Side-chain substitutions in a minibinder against a bacterial HIT domain-containing protein

The target was a bacterial protein containing a HIT (histidine triad) domain. Its site consisted largely of loops, with contributions from helices and strands, and mixed hydrophobic side chains with polar and charged ones. All structures and binding effects described here were predicted by computation, and none was measured.

Target sequence: MDCIFCKIIANEIPSTKVFDSERLIVIEDISAQAPTHLLVIPKKHYDSILDCDDDLFMTEAIAAARELSKKYKVDEKGFRLVINTNEEGGQTVFHLHMHIIGGRQLTGQMG

Starting minibinder, 89 residues: GLDIIDLTREEALELQREVVKALKENKGKASEIILRILERVKERAERKGMKRYKVVAPVSLIKNSRARRMVETYAYYYFQGPGNSVEFQ

Co-folded model of the target and the binder:
């Protein structure tokens, strides 16, 4: 399978995982949009949130985001969680992932 | 870290040829091709005794935009270790 995130999860590509659990990993984004830009990625491949039939992933993803927001010190000043879905939603890698974006002032505009 | 190792012009042209072919066949082989070539670059750096290095990759020679983005993404994560980096030309 030509999925970059599956290769990272399988350790076929060496990576720095800032969080690693049974259901998910968290890594830094290649094209960081902010001083803190992390990707929460399920270990099971789903093309998008439309394909995700594991409600526990979302529960654990939100918990990981809360924990990492404290580690990266964006909990008090704020951060944004984003899941892009399909082309018009801005998804460019078709393995479900949630962005954690913070560490600077974000605009209120959506899209 | 100021050591520099190139992904060679020949390797970039091989990526253009072989990754584009693999993507057309749609059999999941593009990743293997990319990783094999990136491993050659790493092995070259290690044989030269480099511990921290920048990989300079002439990705402009990869004309197909999907193949180029795939190579860039793989190289970024593959060489992300402490003190290492990658530069795309």
């Amino acid at each position: 399978m030509d999925c970059i995130f599956c290769k990272i999860i399988a350790n076929e590509i060496p990576s720095t995982k800032v969080f690693d659990s049974e259901r998910l990993i968290v890594i830094e984004d290649i094209s960081a949009q902010a001083p803190t830009h992390l990707l929460v990625i399920p270990k099971k491949h789903y093309d998008s949130i439309l394909d995700c039939d594991d409600d526990l992933f979302m529960t654990e993803a939100i918990a990981a985001a809360r924990e990492l927001s404290k580690k990266y010190k964006v909990d008090e000043k704020g951060f944004r969680l984003v899941i892009n879905t399909n082309e018009e939603g801005g998804q460019t890698v078709f393995h479900l992932h949630m962005h954690i974006i913070g560490g600077r002032q974000l605009t209120g505009q959506m899209g | 870290g100021l050591d520099i190792i190139d992904l060679t012009r020949e390797e970039a042209l091989e990526l253009q040829r072989e990754v584009v072919k693999a993507l057309k066949e749609n059999k999941g082989k593009a990743s293997e091709i990319i990783l094999r070539i990136l491993e050659r670059v790493k092995e070259r750096a290690e044989r030269k005794g480099m511990k921290r290095y920048k990989v300079v990759a002439p990705v402009s020679l990869i004309k197909n935009s999907r193949a180029r983005r795939m190579v860039e993404t793989y190289a970024y994560y593959y060489f992300q270790g402490p003190g290492n980096s990658v530069e795309f030309q």

The starting binder met the target through its second and third helices. Helix 2 lay against target Asp2 and Ile13, while helix 3 presented several tyrosines to a surface that included target Ile4, Ile8, Ile13, Pro14, Ile27 and Ile30. Each round made one substitution in the best design so far and was judged against that design.

1. Tyr74Leu replaced a helix 3 tyrosine that rested against target Ile4 and Ile13. Predicted binding was weaker, and the tyrosine was kept. The variant could not be placed on the target with confidence, so the reason is uncertain, but leucine may have been too short to cover the isoleucines as the ring had.

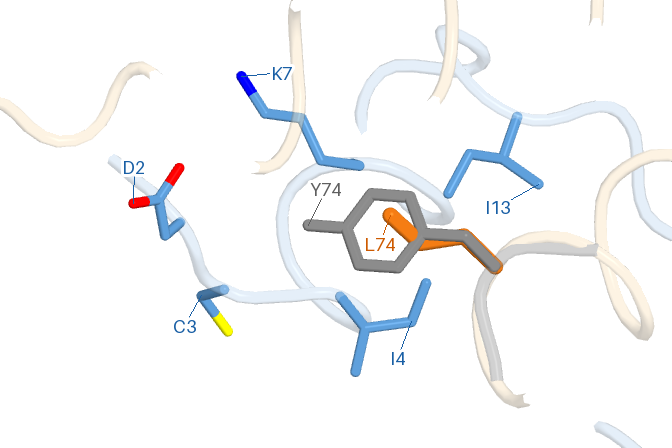
Tyr74Leu laid onto the earlier design's pose, with the old side chain in gray, the new one in orange and target Asp2, Cys3, Ile4, Lys7 and Ile13 in blue. The close-ups each come from a single predicted structure, whose polar contacts are dashed; the text goes by what most predictions agree on, which may be fewer bonds.

2. Pro82Ser changed a helix 3 residue that had no consistent contact with the target. The substitution was predicted to be harmless, though it was not carried forward. Serine found no steady partner either. The binder shifted, losing the hydrogen bonds from its Ala30 and Ser31 to target Asp2 and bringing its Arg66 against target Glu87, which suggested that those bonds were replaceable.

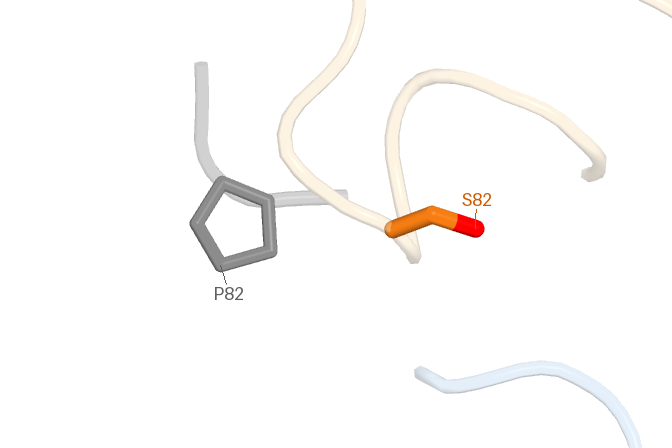
Pro82Ser, with the old binder laid onto the new pose and no target residue near enough to draw.

3. Glu72Trp put a large aromatic residue in helix 3 where glutamate had only grazed target Ile30. Predicted affinity was about the same, and Glu72 stayed. Tryptophan did lie against Ile30, but extra contact at this apparently peripheral position seemed to be worth little.

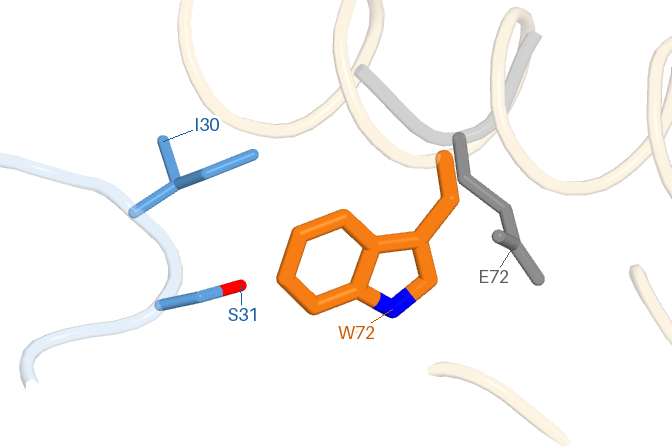
Glu72Trp beside target Ile30 and Ser31.

4. Thr73Tyr enlarged a helix 3 residue that touched target Ile4. The change was predicted to be harmful and was dropped. No reliable bound arrangement emerged; one plausible explanation is that the ring needed more room than the interface offered around the compact threonine.

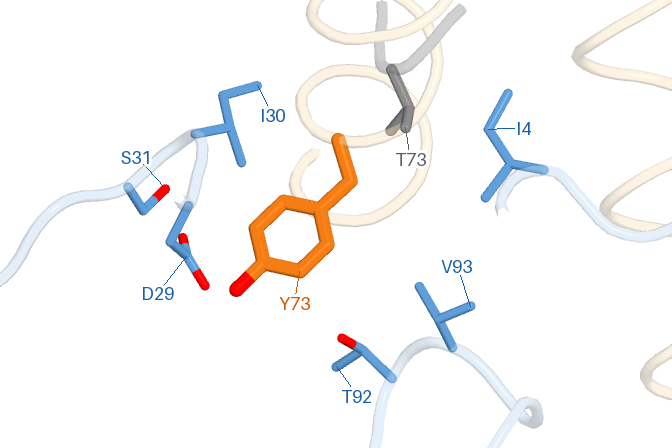
Thr73Tyr among target residues including Ile4, Ile30, Thr92 and Val93.

5. Tyr76Leu exchanged a helix 3 ring lying on target Ile30 for a smaller aliphatic side chain. The modelled interaction got stronger, and this variant became the best design so far. Leucine touched the same isoleucine, so the contacts alone did not explain the gain. A less bulky, less rigid side chain may have settled there more easily.

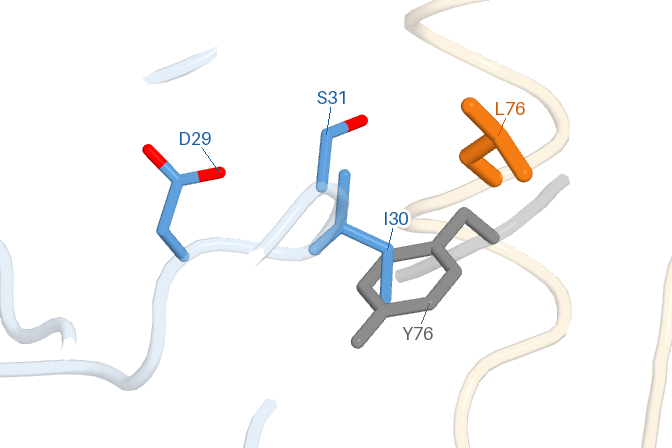
Tyr76Leu next to target Asp29, Ile30 and Ser31.

6. Met70Asn, made in the design carrying Leu76, placed a short amide in helix 3 where methionine had touched target Asp2. Predicted affinity was lower, and methionine was retained. In a shifted pose, asparagine met target Thr92, binder Lys27 reached target Asn86 and Phe94, and the hydrogen bonds to Asp2 were rearranged. The new contacts probably failed to make up for the loss of a long, adaptable nonpolar side chain.

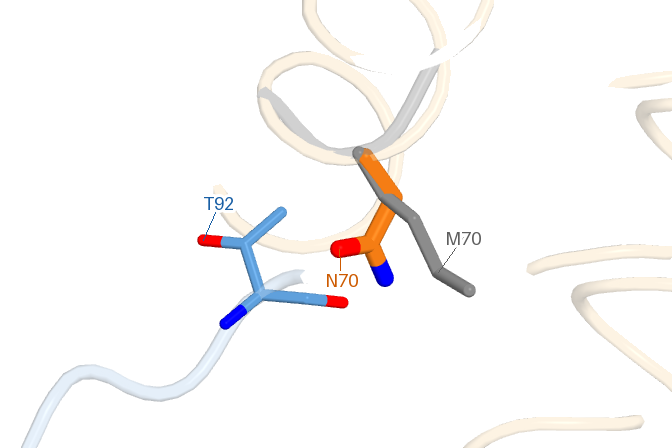
Met70Asn near target Thr92, with the old binder laid onto the new pose.

7. Tyr74Arg introduced a positive charge at the position that covered target Ile4 and Ile13. It was predicted to diminish binding greatly and was set aside. With no dependable model of the complex, the cause could only be inferred: arginine would be costly to remove from water, and isoleucine side chains offer nothing to balance its charge.

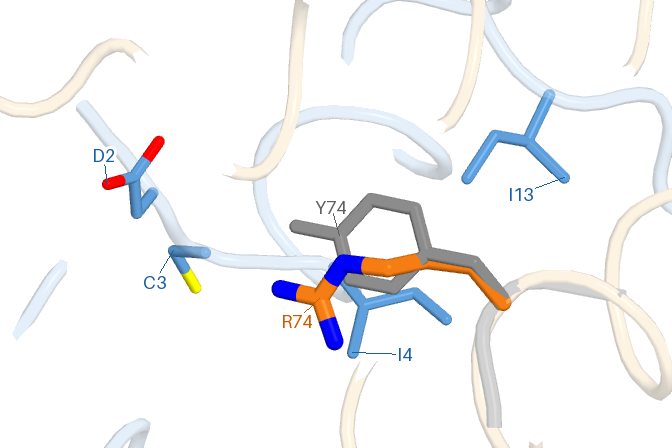
Tyr74Arg laid onto the earlier design's pose, with target Asp2, Cys3, Ile4 and Ile13.

8. Tyr74Trp substituted a larger aromatic group for the same tyrosine over target Ile4 and Ile13. Predicted binding was far weaker, so Tyr74 remained. Again the binder's placement was uncertain. Taken with the leucine and arginine variants, this suggested that the position depended on tyrosine's size and shape, or perhaps its hydroxyl, and that hydrophobic or aromatic character alone was insufficient.

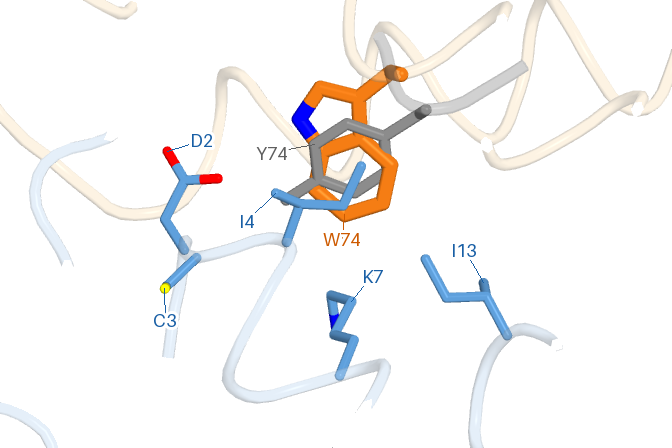
Tyr74Trp with target Asp2, Cys3, Ile4, Lys7 and Ile13.

9. Leu35Gln made a helix 2 position polar where leucine had leaned on target Lys7 and Ile13. The modelled interaction got weaker, and leucine was kept. As the binder moved, glutamine lay against target Asp2 and formed hydrogen bonds to its backbone and to Lys7, while binder Ala30 and Ser31 lost theirs to Asp2. Because polar groups give up bonds to water when they pair, the new bonds may have been a poor trade for hydrophobic contact.

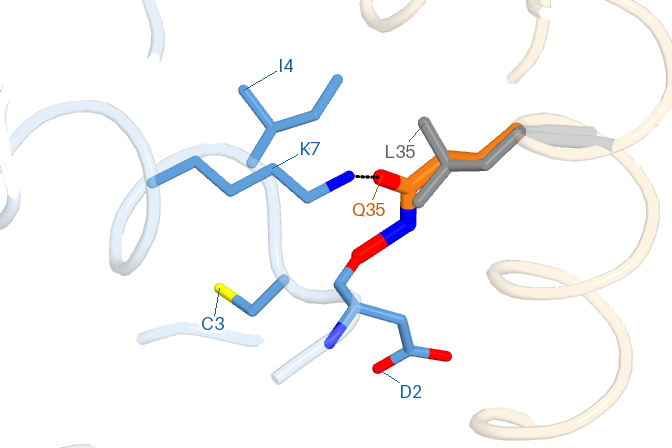
Leu35Gln near target Asp2, Cys3, Ile4 and Lys7, with the old binder laid onto the new pose.

10. Tyr77Glu altered the helix 3 residue seated among target Ile4, Phe5, Ile8, Ile27 and Ile30. Predicted affinity was much lower, and the variant was discarded. No trustworthy pose was obtained. The likely difficulty was that a carboxylate in this hydrophobic pocket would lose its hydration without gaining a countercharge.

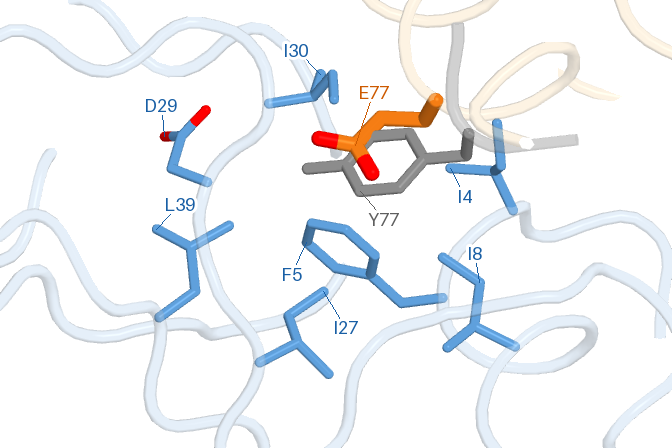
Tyr77Glu among target residues including Ile4, Phe5, Ile8, Ile27 and Ile30.

11. Asp6Val removed a charge from the binder's first strand, at a residue with no lasting target contact. Predicted binding was essentially unchanged, and Asp6 stayed. Valine likewise made no regular contact, consistent with a position outside the interface.

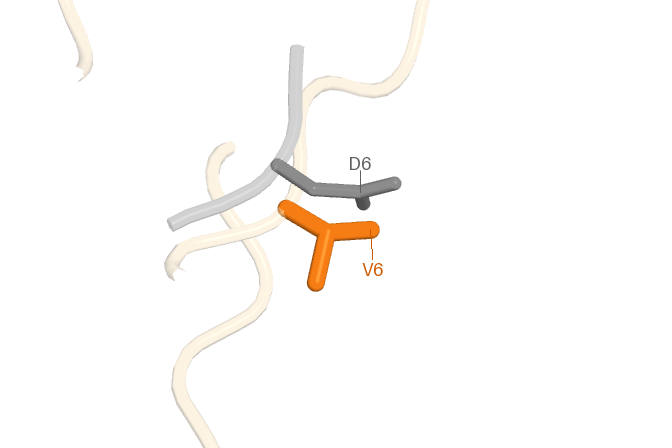
Asp6Val, with no target residue close enough to be shown.

12. Leu23Lys added a positive charge in helix 1, where leucine just brushed target Asp2. The substitution was predicted to be harmless but was not adopted. Lysine formed no persistent contact despite the nearby acid, perhaps because its flexible side chain remained in solvent.

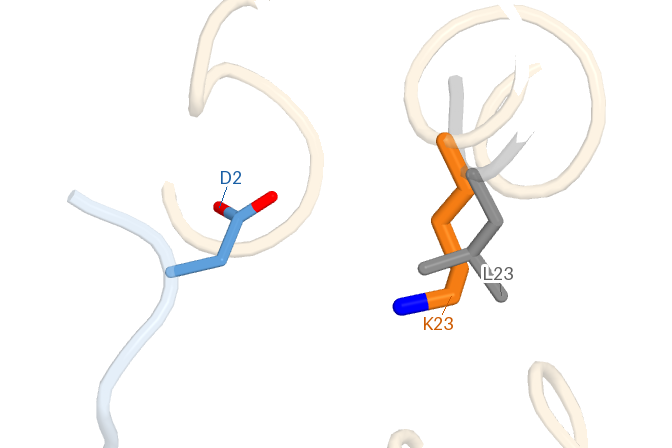
Leu23Lys and target Asp2.

13. Tyr77Leu put a smaller nonpolar residue in place of the ring enclosed by target Ile4, Phe5, Ile8, Ile27 and Ile30. The modelled interaction held roughly steady, and tyrosine was retained. Leucine reached only Ile4 and Phe5, while a shift of the binder brought its Lys27 onto target Phe94 and rearranged the bonds to target Asp2. Set beside the glutamate result, this implied that the pocket needed nonpolar character more than it needed a ring.

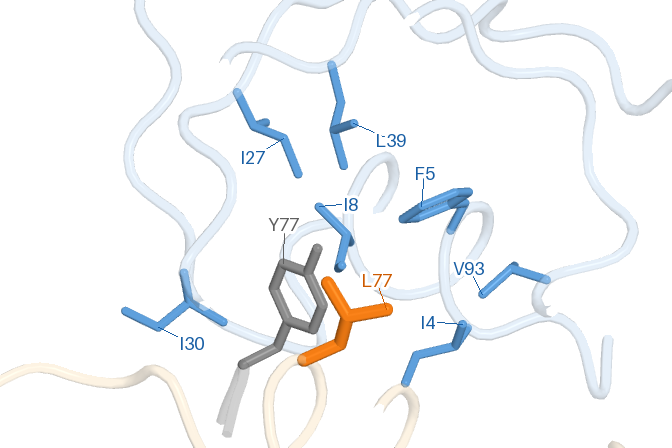
Tyr77Leu with target residues including Ile4, Phe5, Ile8, Ile27 and Ile30.

14. Arg66Phe replaced a helix 3 arginine that had no stable partner on the target. It was predicted to boost binding greatly, and the variant became the best design so far. Phenylalanine lay against target Glu87, Gln91, Thr92 and Phe94. The pose shifted, with binder Lys27 engaging target Asn86 and Phe94, and a bond from binder Ser31 to the backbone of target Asp2 replacing the earlier bonds there. Similar shifts had brought no benefit in rounds 6 and 13, so the ring's own packing was the likelier source of the gain.

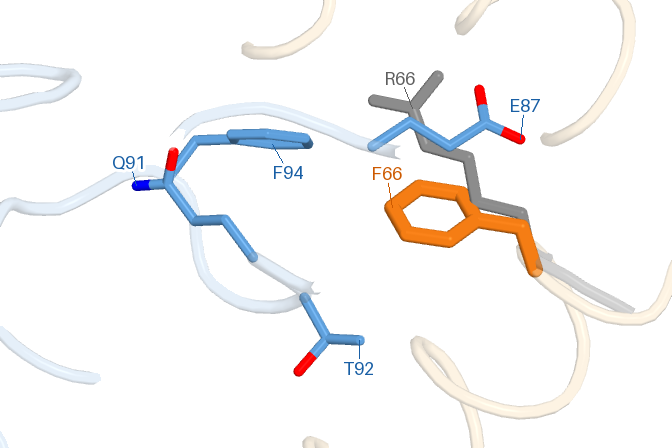
Arg66Phe with target Glu87, Gln91, Thr92 and Phe94, the old binder laid onto the new pose.

15. Phe66Tyr added a hydroxyl to the ring that now touched target Glu87, Gln91, Thr92 and Phe94. Predicted affinity hardly moved, and Phe66 was kept. Tyrosine preserved these contacts except for Phe94 and formed a hydrogen bond to the Gln91 backbone, while binder Tyr77 lost touch with target Ile27. The gain and losses may have cancelled.

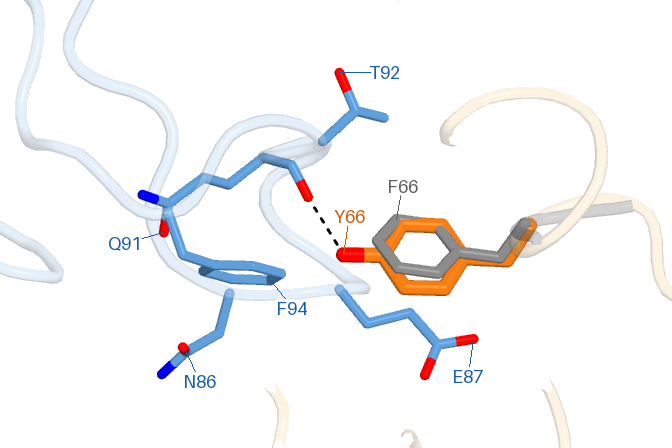
Phe66Tyr beside target Asn86, Glu87, Gln91, Thr92 and Phe94.

16. Pro82Phe placed an aromatic residue where proline still lacked a regular target contact. The substitution was predicted to be helpful, and it joined Leu76 and Phe66 in the best design so far. Phenylalanine covered target Ile13 and Pro14, although binder Gln80 lost a hydrogen bond to the Pro14 backbone. Since serine had made no difference earlier, the benefit probably came from reaching this nonpolar surface and not simply from removing proline.

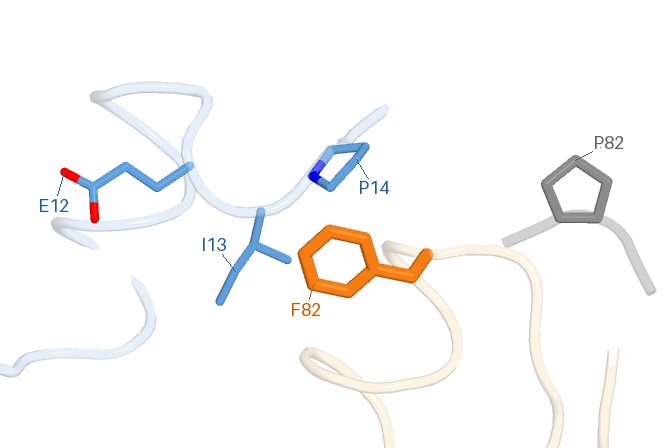
Pro82Phe near target Glu12, Ile13 and Pro14, with the old binder laid onto the new pose.

17. Leu76Arg brought a long, charged side chain to the position resting on target Ile30. Predicted binding was comparable, and leucine stayed. Arginine also lay on Ile30, and binder Thr73 gained a hydrogen bond to target Thr92. The aliphatic part of arginine presumably stood in for leucine while its charge remained exposed.

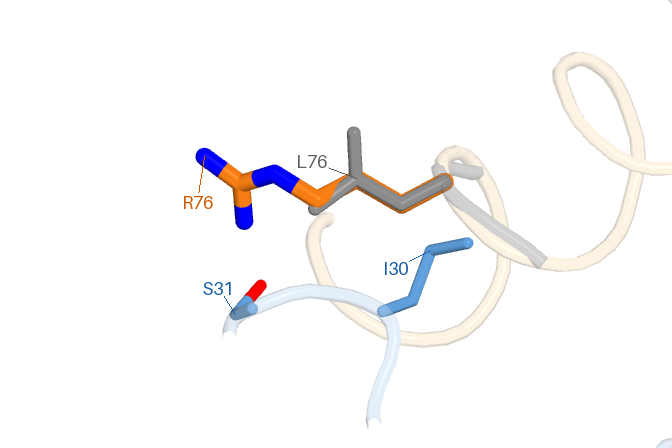
Leu76Arg alongside target Ile30 and Ser31.

18. Arg69Glu reversed the charge of a helix 3 residue in marginal contact with target Thr92. It was predicted to be harmless and was not taken further. Glutamate made fuller contact with Thr92, and binder Leu35 reached target Ile4. The tolerance of either sign suggested that charge mattered little here.

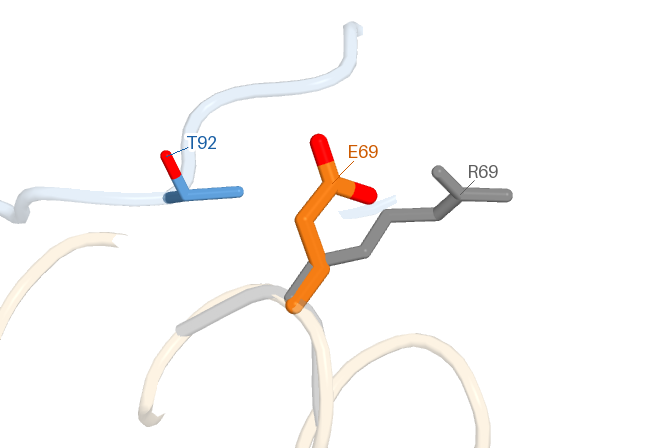
Arg69Glu next to target Thr92.

19. Ser31Val removed the hydroxyl from a helix 2 residue hydrogen-bonded to the backbone of target Asp2. The modelled interaction got weaker, and serine was retained. Valine only skimmed target Asp2 and Phe94. Binder Glu32 and Leu35 lost contact with target Asp2 and Cys3, respectively, while binder Lys27 met target Asp47. The missing hydrogen bond and the branched side chain may together have loosened this part of helix 2 from the target.

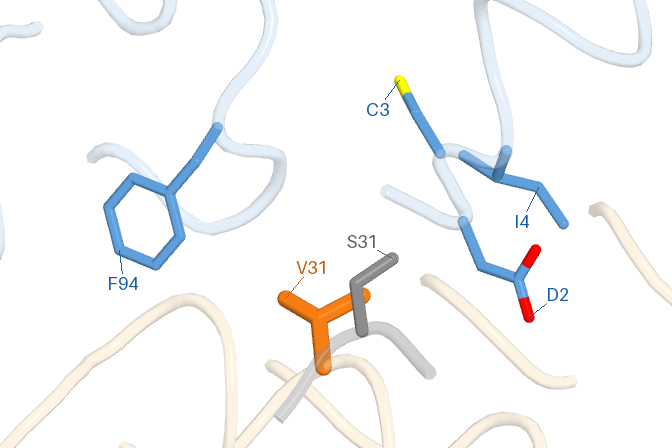
Ser31Val with target Asp2, Cys3, Ile4 and Phe94.

The best design overall was that of round 16, which carried Arg66Phe, Tyr76Leu and Pro82Phe. Its predicted binding was far stronger than that of the starting design, and its interface was modelled with confidence.

Final sequence: GLDIIDLTREEALELQREVVKALKENKGKASEIILRILERVKERAERKGMKRYKVVAPVSLIKNSFARRMVETYALYYFQGFGNSVEFQ

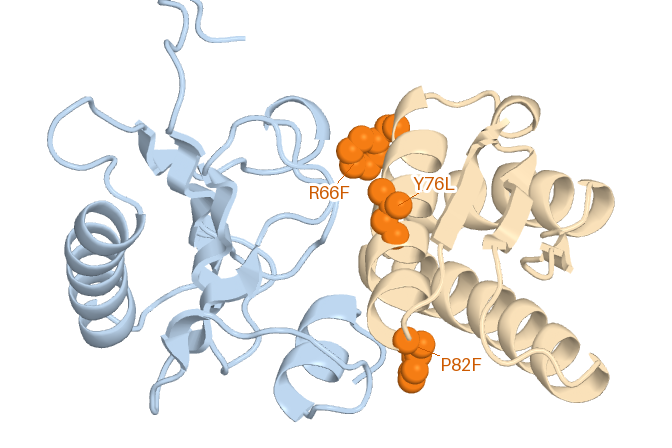
The whole final complex, with the target in pale blue, the binder in pale orange and the side chains that differ from the start as orange spheres.

For this target, the predictions favored a largely hydrophobic face along binder helix 3. At its center, position 74 preferred tyrosine, which lay on target Ile4 and Val93 in the final model, and position 77 accepted tyrosine or leucine in the pocket around target Ile4 and Phe5. Aromatic residues on either side extended the interface: phenylalanine or tyrosine at 66 against target Glu87, Gln91 and Thr92, and phenylalanine at 82 over target Ile13 and Pro14. Position 76 was suited by leucine or arginine on target Ile30, and position 70 by methionine, which finally rested on target Thr92 and Phe94. On helix 2, the predictions favored serine at 31 for its bond to the backbone of target Asp2, and leucine at 35 against target Asp2, Cys3 and Lys7.

They disfavored a negative charge at binder position 77, leucine, arginine or tryptophan at 74, a bulky ring at 73, polar amides at 35 and 70, and valine at 31. The substitutions tried at positions 6, 23, 69 and 72 left predicted affinity about where it was, even when they added a contact.